The target is a gamma-butyrobetaine hydroxylase-like N-terminal domain-containing protein from Gammaproteobacteria.

Target sequence: MNLPGNCPAPLAIRNRRNTRSLVIQWTETDAHEISWIELRGSCPCAGCRANRLRGNISLVAEDIAITAIHHMGYGVQLVFSDGHDRGIFPWVYLAKKRC

Starting minibinder sequence: SLREEIKIARRLIKEIKAKAKDPIKKSFAENAEEIVDEMAKTLNEDDLEFLKIIVIALRQAKAEL

Backbone model:
Amino acid sequence: MNLPGNCPAPLAIRNRRNTRSLVIQWTETDAHEISWIELRGSCPCAGCRANRLRGNISLVAEDIAITAIHHMGYGVQLVFSDGHDRGIFPWVYLAKKRC
Amino acid sequence: SLREEIKIARRLIKEIKAKAKDPIKKSFAENAEEIVDEMAKTLNEDDLEFLKIIVIALRQAKAEL
């Protein structure tokens, strides 16, 4: 392991409606819960990043929801209720948010 | 360095775009290219942490080709 932040795929991910969050089960004993609002507000796609760099306030609807999850080896695509589907979240990106 | 990581990222992006068969992996590489090209124009050292994350993700995507 040459660099901090190497992160294998988690054992499972769960979309929890009651807490409006995504739970990432990294190992049997290590899980991380991230709200839907935080996920949408931190979308790493080029458009969302460019918007944040221009200093625009990112307004995420309080009722935002994840409507689809497409798993890949290196991360997940999250589709949101506002129609945003460009959000591909690498596992290493999601792991950094645990802190 | 930021310049070195940009070179690595661009090499990985080129390989993924040339070999990837699924549209989502191609889209990820295209999205990463847009980000890296912007970083190359600004050369802002604050980008280094995020660029290292992108490179790790690109290596993982390439390994799945």

All structures and binding changes here come from a model's prediction of each variant's interface, and none is measured.

Q: The starting design, our first lead, has no reliable predicted placement on the target. What does F28W, in the binder's second helix, do?

A: The variant ranks about the same and is set aside. With the larger aromatic ring, the placement remains uncertain.

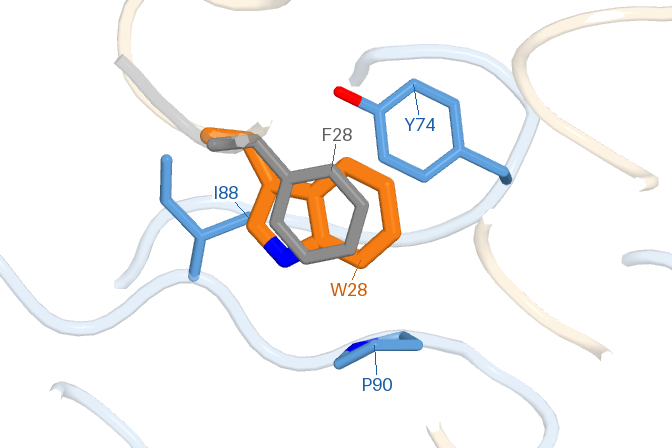
F28W near target Tyr74, Ile88 and Pro90, with the old side chain in gray, the new one in orange and target residues in blue. Throughout, dashed lines are the polar contacts of just the one model drawn; only those that persist from model to model count as bonds in the text.

Q: Binder Lys25, in the same helix, likewise has no dependable contacts. How does K25D fare?

A: It ranks far better and becomes the current lead. The binder now has a defined placement, with its Asp25 hydrogen-bonding to and lying against target Tyr74. A short carboxylate can accept a hydrogen bond from the tyrosine hydroxyl, as the charged amine of lysine cannot, and this probably helps fix the helix in place.

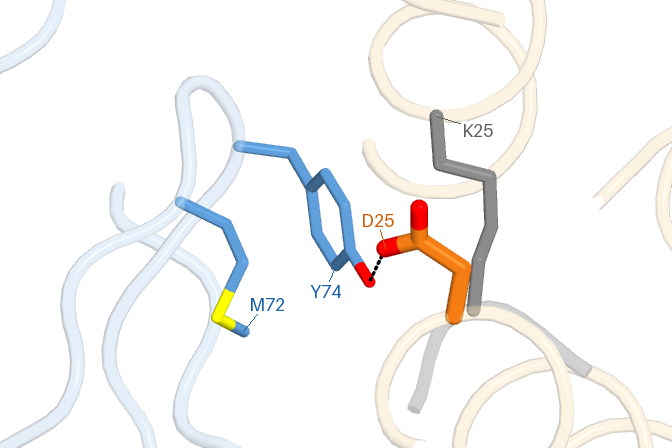
K25D beside target Met72 and Tyr74.

Q: Gln60, in the binder's third helix, hydrogen-bonds to the backbone of target Cys7 and rests on target Tyr74. What follows from Q60D?

A: The ranking hardly moves, and the lead stays. Asp60 loses the hydrogen bond and only grazes Tyr74. Binder Ile24 trades target His70 for Gln77, while binder Met39 settles against target Arg49. The glutamine's contacts seem dispensable, or these shifts offset their loss.

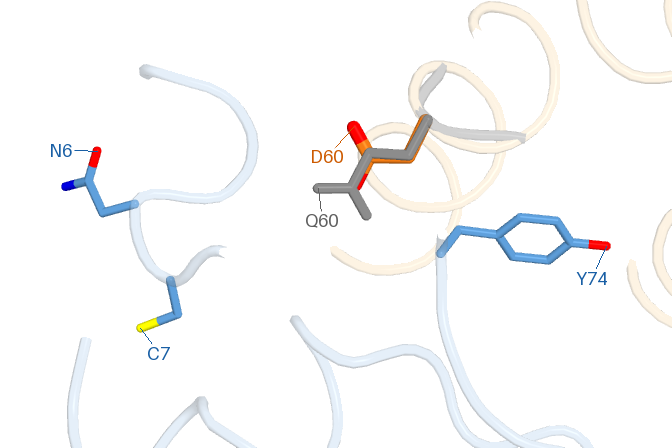
Q60D with target Asn6, Cys7 and Tyr74.

Q: Further along that helix, binder Ala61 touches target Tyr74, while binder Glu64 touches target Gly73 and hydrogen-bonds to the backbone of both. What does A61L/E64K do?

A: The pair is computed to be roughly neutral and is not kept. Both new side chains meet Tyr74, and Lys64 hydrogen-bonds to the backbone of target Met72. Binder Phe50 gains target Pro44 as binder Gln60 leaves Tyr74, so gains and losses may cancel.

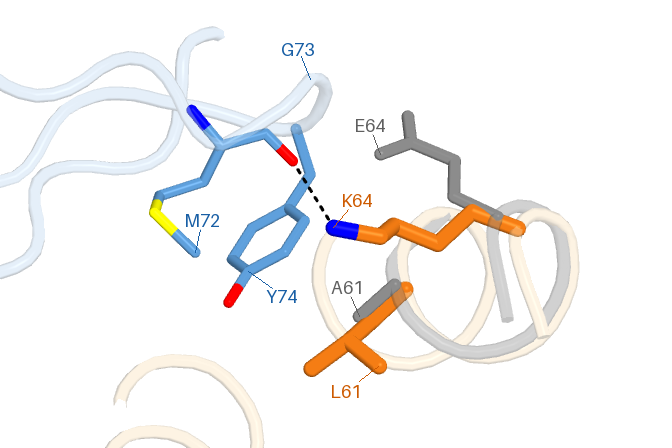
A61L/E64K alongside target Met72, Gly73 and Tyr74.

Q: Binder Asp25 lies against target Tyr74 and hydrogen-bonds to it. What happens with D25A?

A: This ranks far lower, so Asp25 stays. Alanine only brushes the tyrosine, and its methyl group cannot hydrogen-bond, which suggests that the aspartate is an anchor.

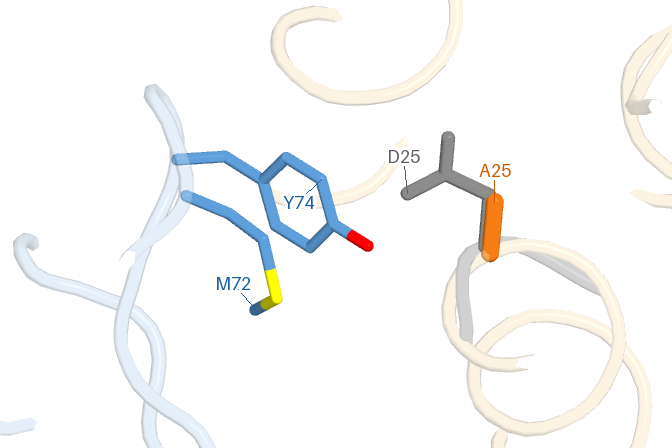
D25A next to target Met72 and Tyr74.

Q: Binder Met39, in the second helix, skims target Arg49, and binder Ala61 sits on target Tyr74. How does M39Y/A61D compare?

A: It ranks far worse and is dropped. The binder no longer has a trustworthy placement. Extra bulk at 39 or a charge against the tyrosine ring at 61 could be responsible, but the two cannot be separated.

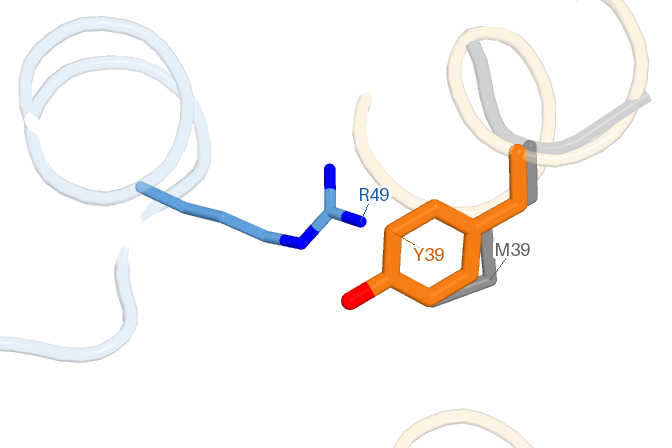
M39Y near target Arg49, with the variant overlaid on the earlier design's pose.

Q: Binder Phe28 nestles among target Tyr74, Ile88 and Pro90. What is the effect of F28S?

A: The substitution is computed to be strongly unfavorable, and Phe28 stays. The binder's placement becomes uncertain, probably because a small polar serine cannot cover this hydrophobic patch.

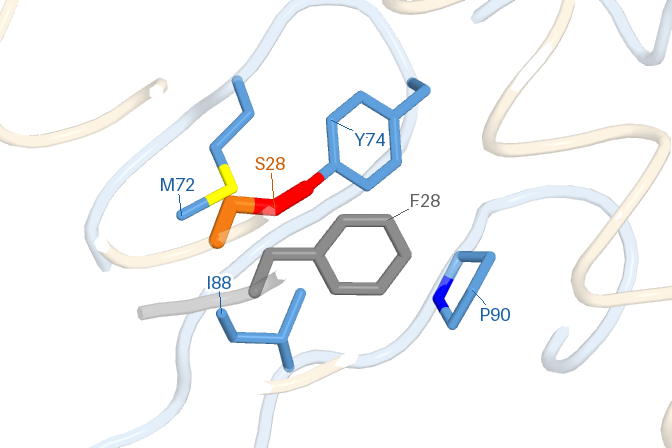
F28S among target Met72, Tyr74, Ile88 and Pro90.

Q: Binder Glu34, in the second helix, touches target Ala46, and binder Glu64 hydrogen-bonds to the backbone of target Gly73 and Tyr74. Where does E34D/E64G rank?

A: About level with the current lead, which is retained. Asp34 scarcely reaches Ala46, Gly64 has no lasting target contact, and binder Ile24 loses target Ile88. Neither glutamate appears essential.

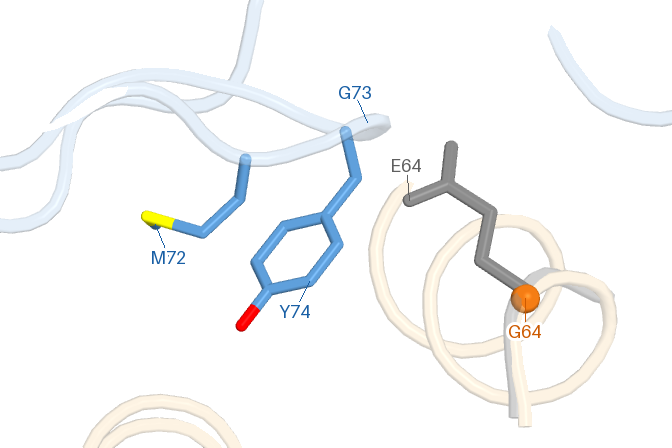
E64G by target Met72, Gly73 and Tyr74.

Q: In the binder's third helix, Phe50 contacts target Arg49 and Tyr93, and Ala57 contacts target Pro90. What comes of F50Y/A57P?

A: The variant ranks lower and is discarded. Tyr50 keeps Arg49 and hydrogen-bonds to the backbone of target Pro44, but leaves Tyr93. Pro57 touches target Tyr74 and Pro90. Binder Ile53 also loses Tyr93, and binder Glu64 loses target Gly73. Proline may distort the helix, or the lost aromatic packing may matter, but neither substitution is tested alone.

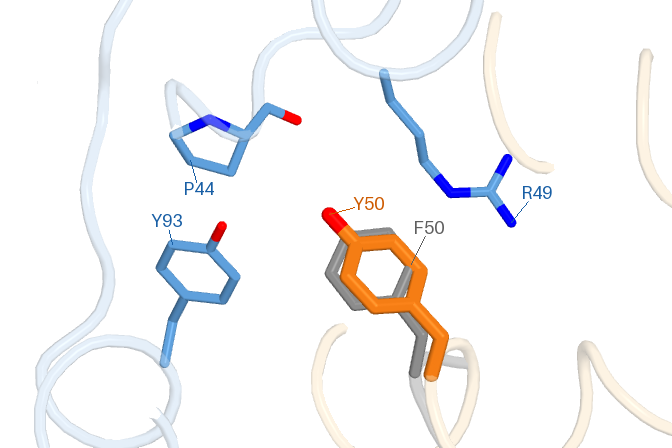
F50Y with target Pro44, Arg49 and Tyr93.

Q: Binder Arg11, in the first helix, has no persistent target contact, while binder Asp25 hydrogen-bonds to target Tyr74. How does R11K/D25A fare?

A: It ranks far worse, leaving the lead unchanged. Lys11 also finds no steady partner, Ala25 hardly meets Tyr74, and binder Ile24 loses target His70. Since D25A alone causes a large drop, it probably explains this one.

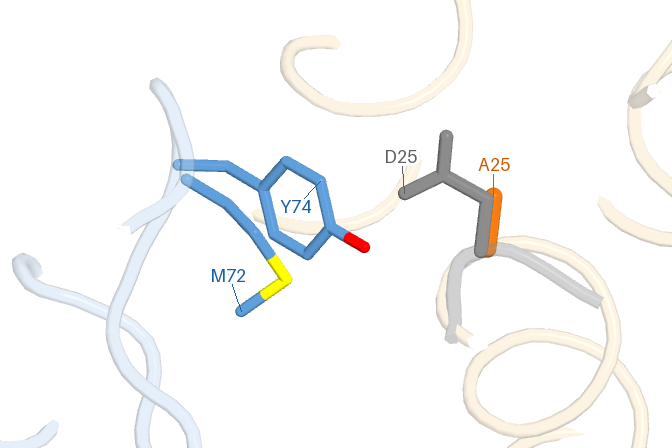
D25A near target Met72 and Tyr74.

Q: In the binder's second helix, Ile24 contacts target His70, Met72 and Ile88, and Ile35 contacts target Ala46 and Arg49. What does I24L/I35T do?

A: It ranks higher, and both substitutions enter the current lead. Leu24 lies against target Met72 and Gln77, Thr35 only grazes Ala46 and Arg49, and binder Phe50 gains target Pro44. A differently branched side chain at 24 or a smaller one at 35 may let the helices seat better, though neither can be credited alone.

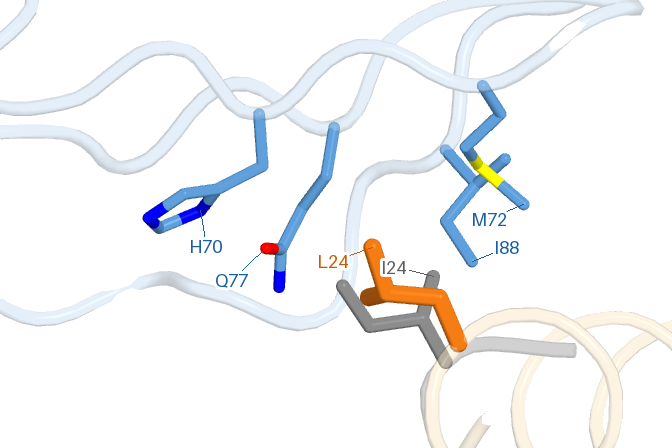
I24L amid target His70, Met72, Gln77 and Ile88.

Q: In this lead, binder Asp25 still hydrogen-bonds to target Tyr74. What about D25M?

A: The change is computed to be unfavorable and is not adopted. Met25 leans on Tyr74 and hydrogen-bonds to it through its own backbone, while binder Glu64 gains a bond to that tyrosine's backbone. These contacts seem to replace the carboxylate only in part.

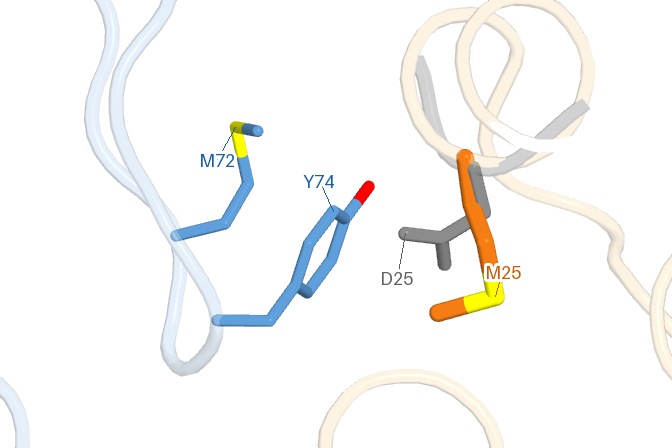
D25M beside target Met72 and Tyr74.

Q: Binder Ile53, in the third helix, rests against target Tyr93. How does I53W rank?

A: Far lower, so Ile53 stays. Tryptophan contacts target Val92 and Lys96 instead of Tyr93, suggesting that its rings are too large for the space isoleucine occupies.

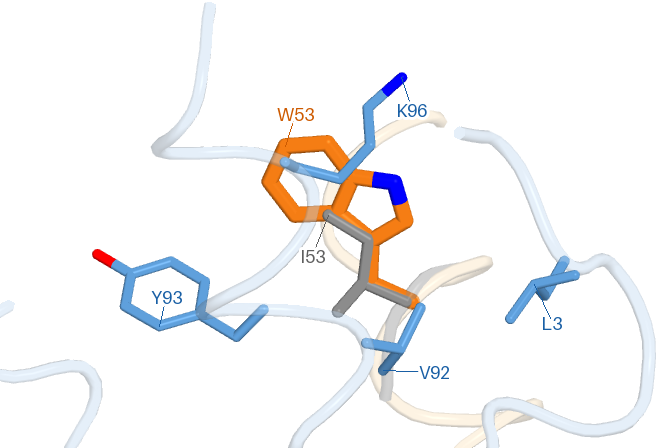
I53W with target Leu3, Val92, Tyr93 and Lys96.

Q: Binder Leu24 touches target Met72 and Gln77. What results from L24M?

A: The variant ranks worse, and Leu24 is kept. Methionine holds both contacts and adds target His70. Binder Glu49 gains target Lys96, while binder Gln60 loses target Tyr74. The contacts do not clearly explain the drop.

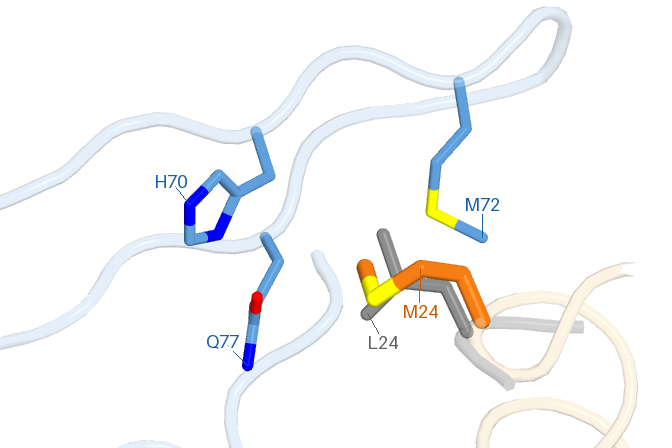
L24M near target His70, Met72 and Gln77.

Q: With Leu24 and Thr35 in the binder, what does D25A do where Asp25 hydrogen-bonds to target Tyr74?

A: It is again computed to be strongly unfavorable and is rejected. Alanine loses the bond and makes only glancing contact, so the newer lead appears to depend on this anchor too.

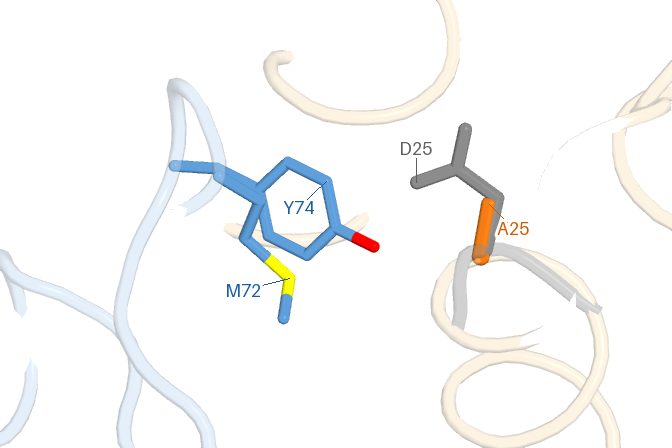
D25A alongside target Met72 and Tyr74.

Q: Binder Phe28 still covers target Tyr74, Ile88 and Pro90. How does F28G compare?

A: It ranks far worse, and the lead stands. Glycine only skims Tyr74 and Ile88, and binder Asp25 loses its hydrogen bond. Binder Asn31 leaves target Ala46 and bonds to the backbone of target Arg86. The ring probably steadies neighboring contacts, and glycine may also loosen the helix.

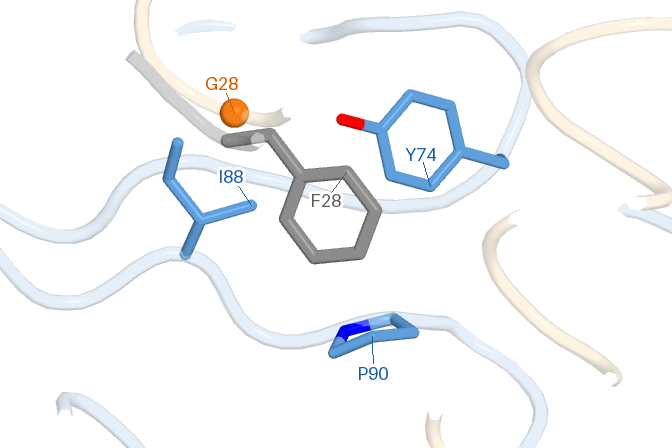
F28G facing target Tyr74, Ile88 and Pro90.

Q: Binder Asp47, in the third helix, forms a salt bridge with target Arg49. What is the effect of D47V?

A: The variant ranks lower, so Asp47 remains. Valine hardly reaches Arg49, binder Thr35 now rests on that arginine, and binder Gln60 loses target Tyr74. Losing the charge pair is the likely cost.

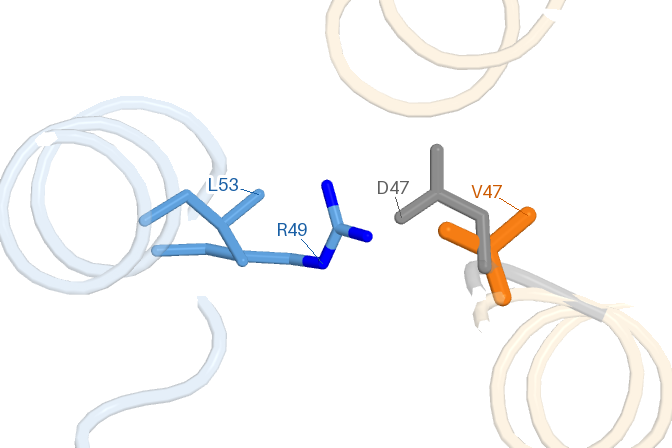
D47V by target Arg49 and Leu53.

Q: Binder Asn31, in the second helix, touches target Cys45 and Ala46 and hydrogen-bonds to the latter's backbone. What happens with N31D?

A: It is computed to be favorable and becomes the current lead. Asp31 keeps the same contacts, and binder Asp25 regains packing against target Tyr74. A carboxylate may accept the backbone hydrogen bond more strongly than an amide, although the contacts alone do not establish this.

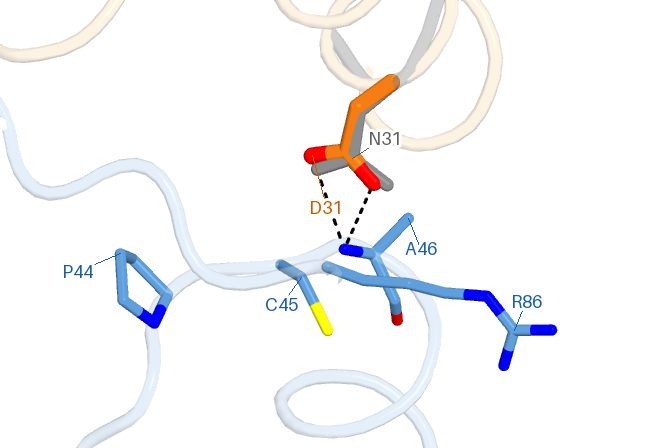
N31D with target Pro44, Cys45, Ala46 and Arg86.

The best design overall carries I24L/K25D/N31D/I35T. It ranks far higher than the start, and its interface is predicted with confidence.

Final sequence: SLREEIKIARRLIKEIKAKAKDPLDKSFAEDAEETVDEMAKTLNEDDLEFLKIIVIALRQAKAEL

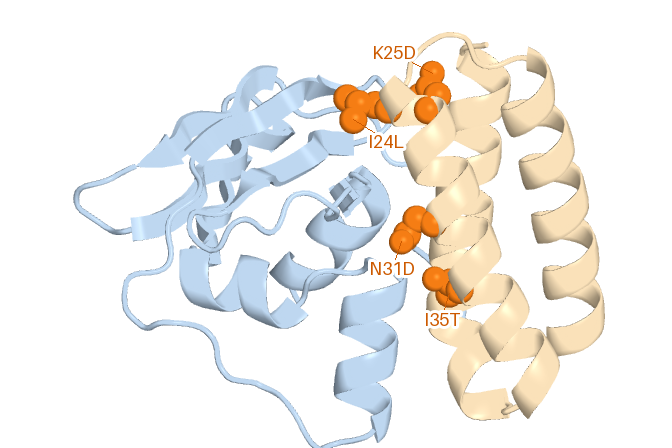
The whole final complex, with the target in pale blue, the binder in pale orange and side chains that differ from the start as orange spheres.

The predictions favor a binder that engages target Tyr74 through both an aspartate at position 25, for hydrogen bonding, and a phenylalanine at 28, which also covers target Ile88 and Pro90. They favor further aspartates at binder position 31, against the backbone of target Ala46, and at 47, opposite target Arg49. Binder Leu24 and Thr35 are preferred as a pair. On the binder's third helix, Ile53 suits the surface formed by target Leu3, Val92, Tyr93 and Lys96, with binder Phe50 and Ala57 extending the hydrophobic contact.

The predictions disfavor lysine, alanine or methionine at binder position 25, serine or glycine at 28, methionine at 24, valine at 47 and tryptophan at 53, along with the pairs M39Y/A61D and F50Y/A57P. Binder positions 34, 60 and 64 appear more forgiving, even though they touch the target.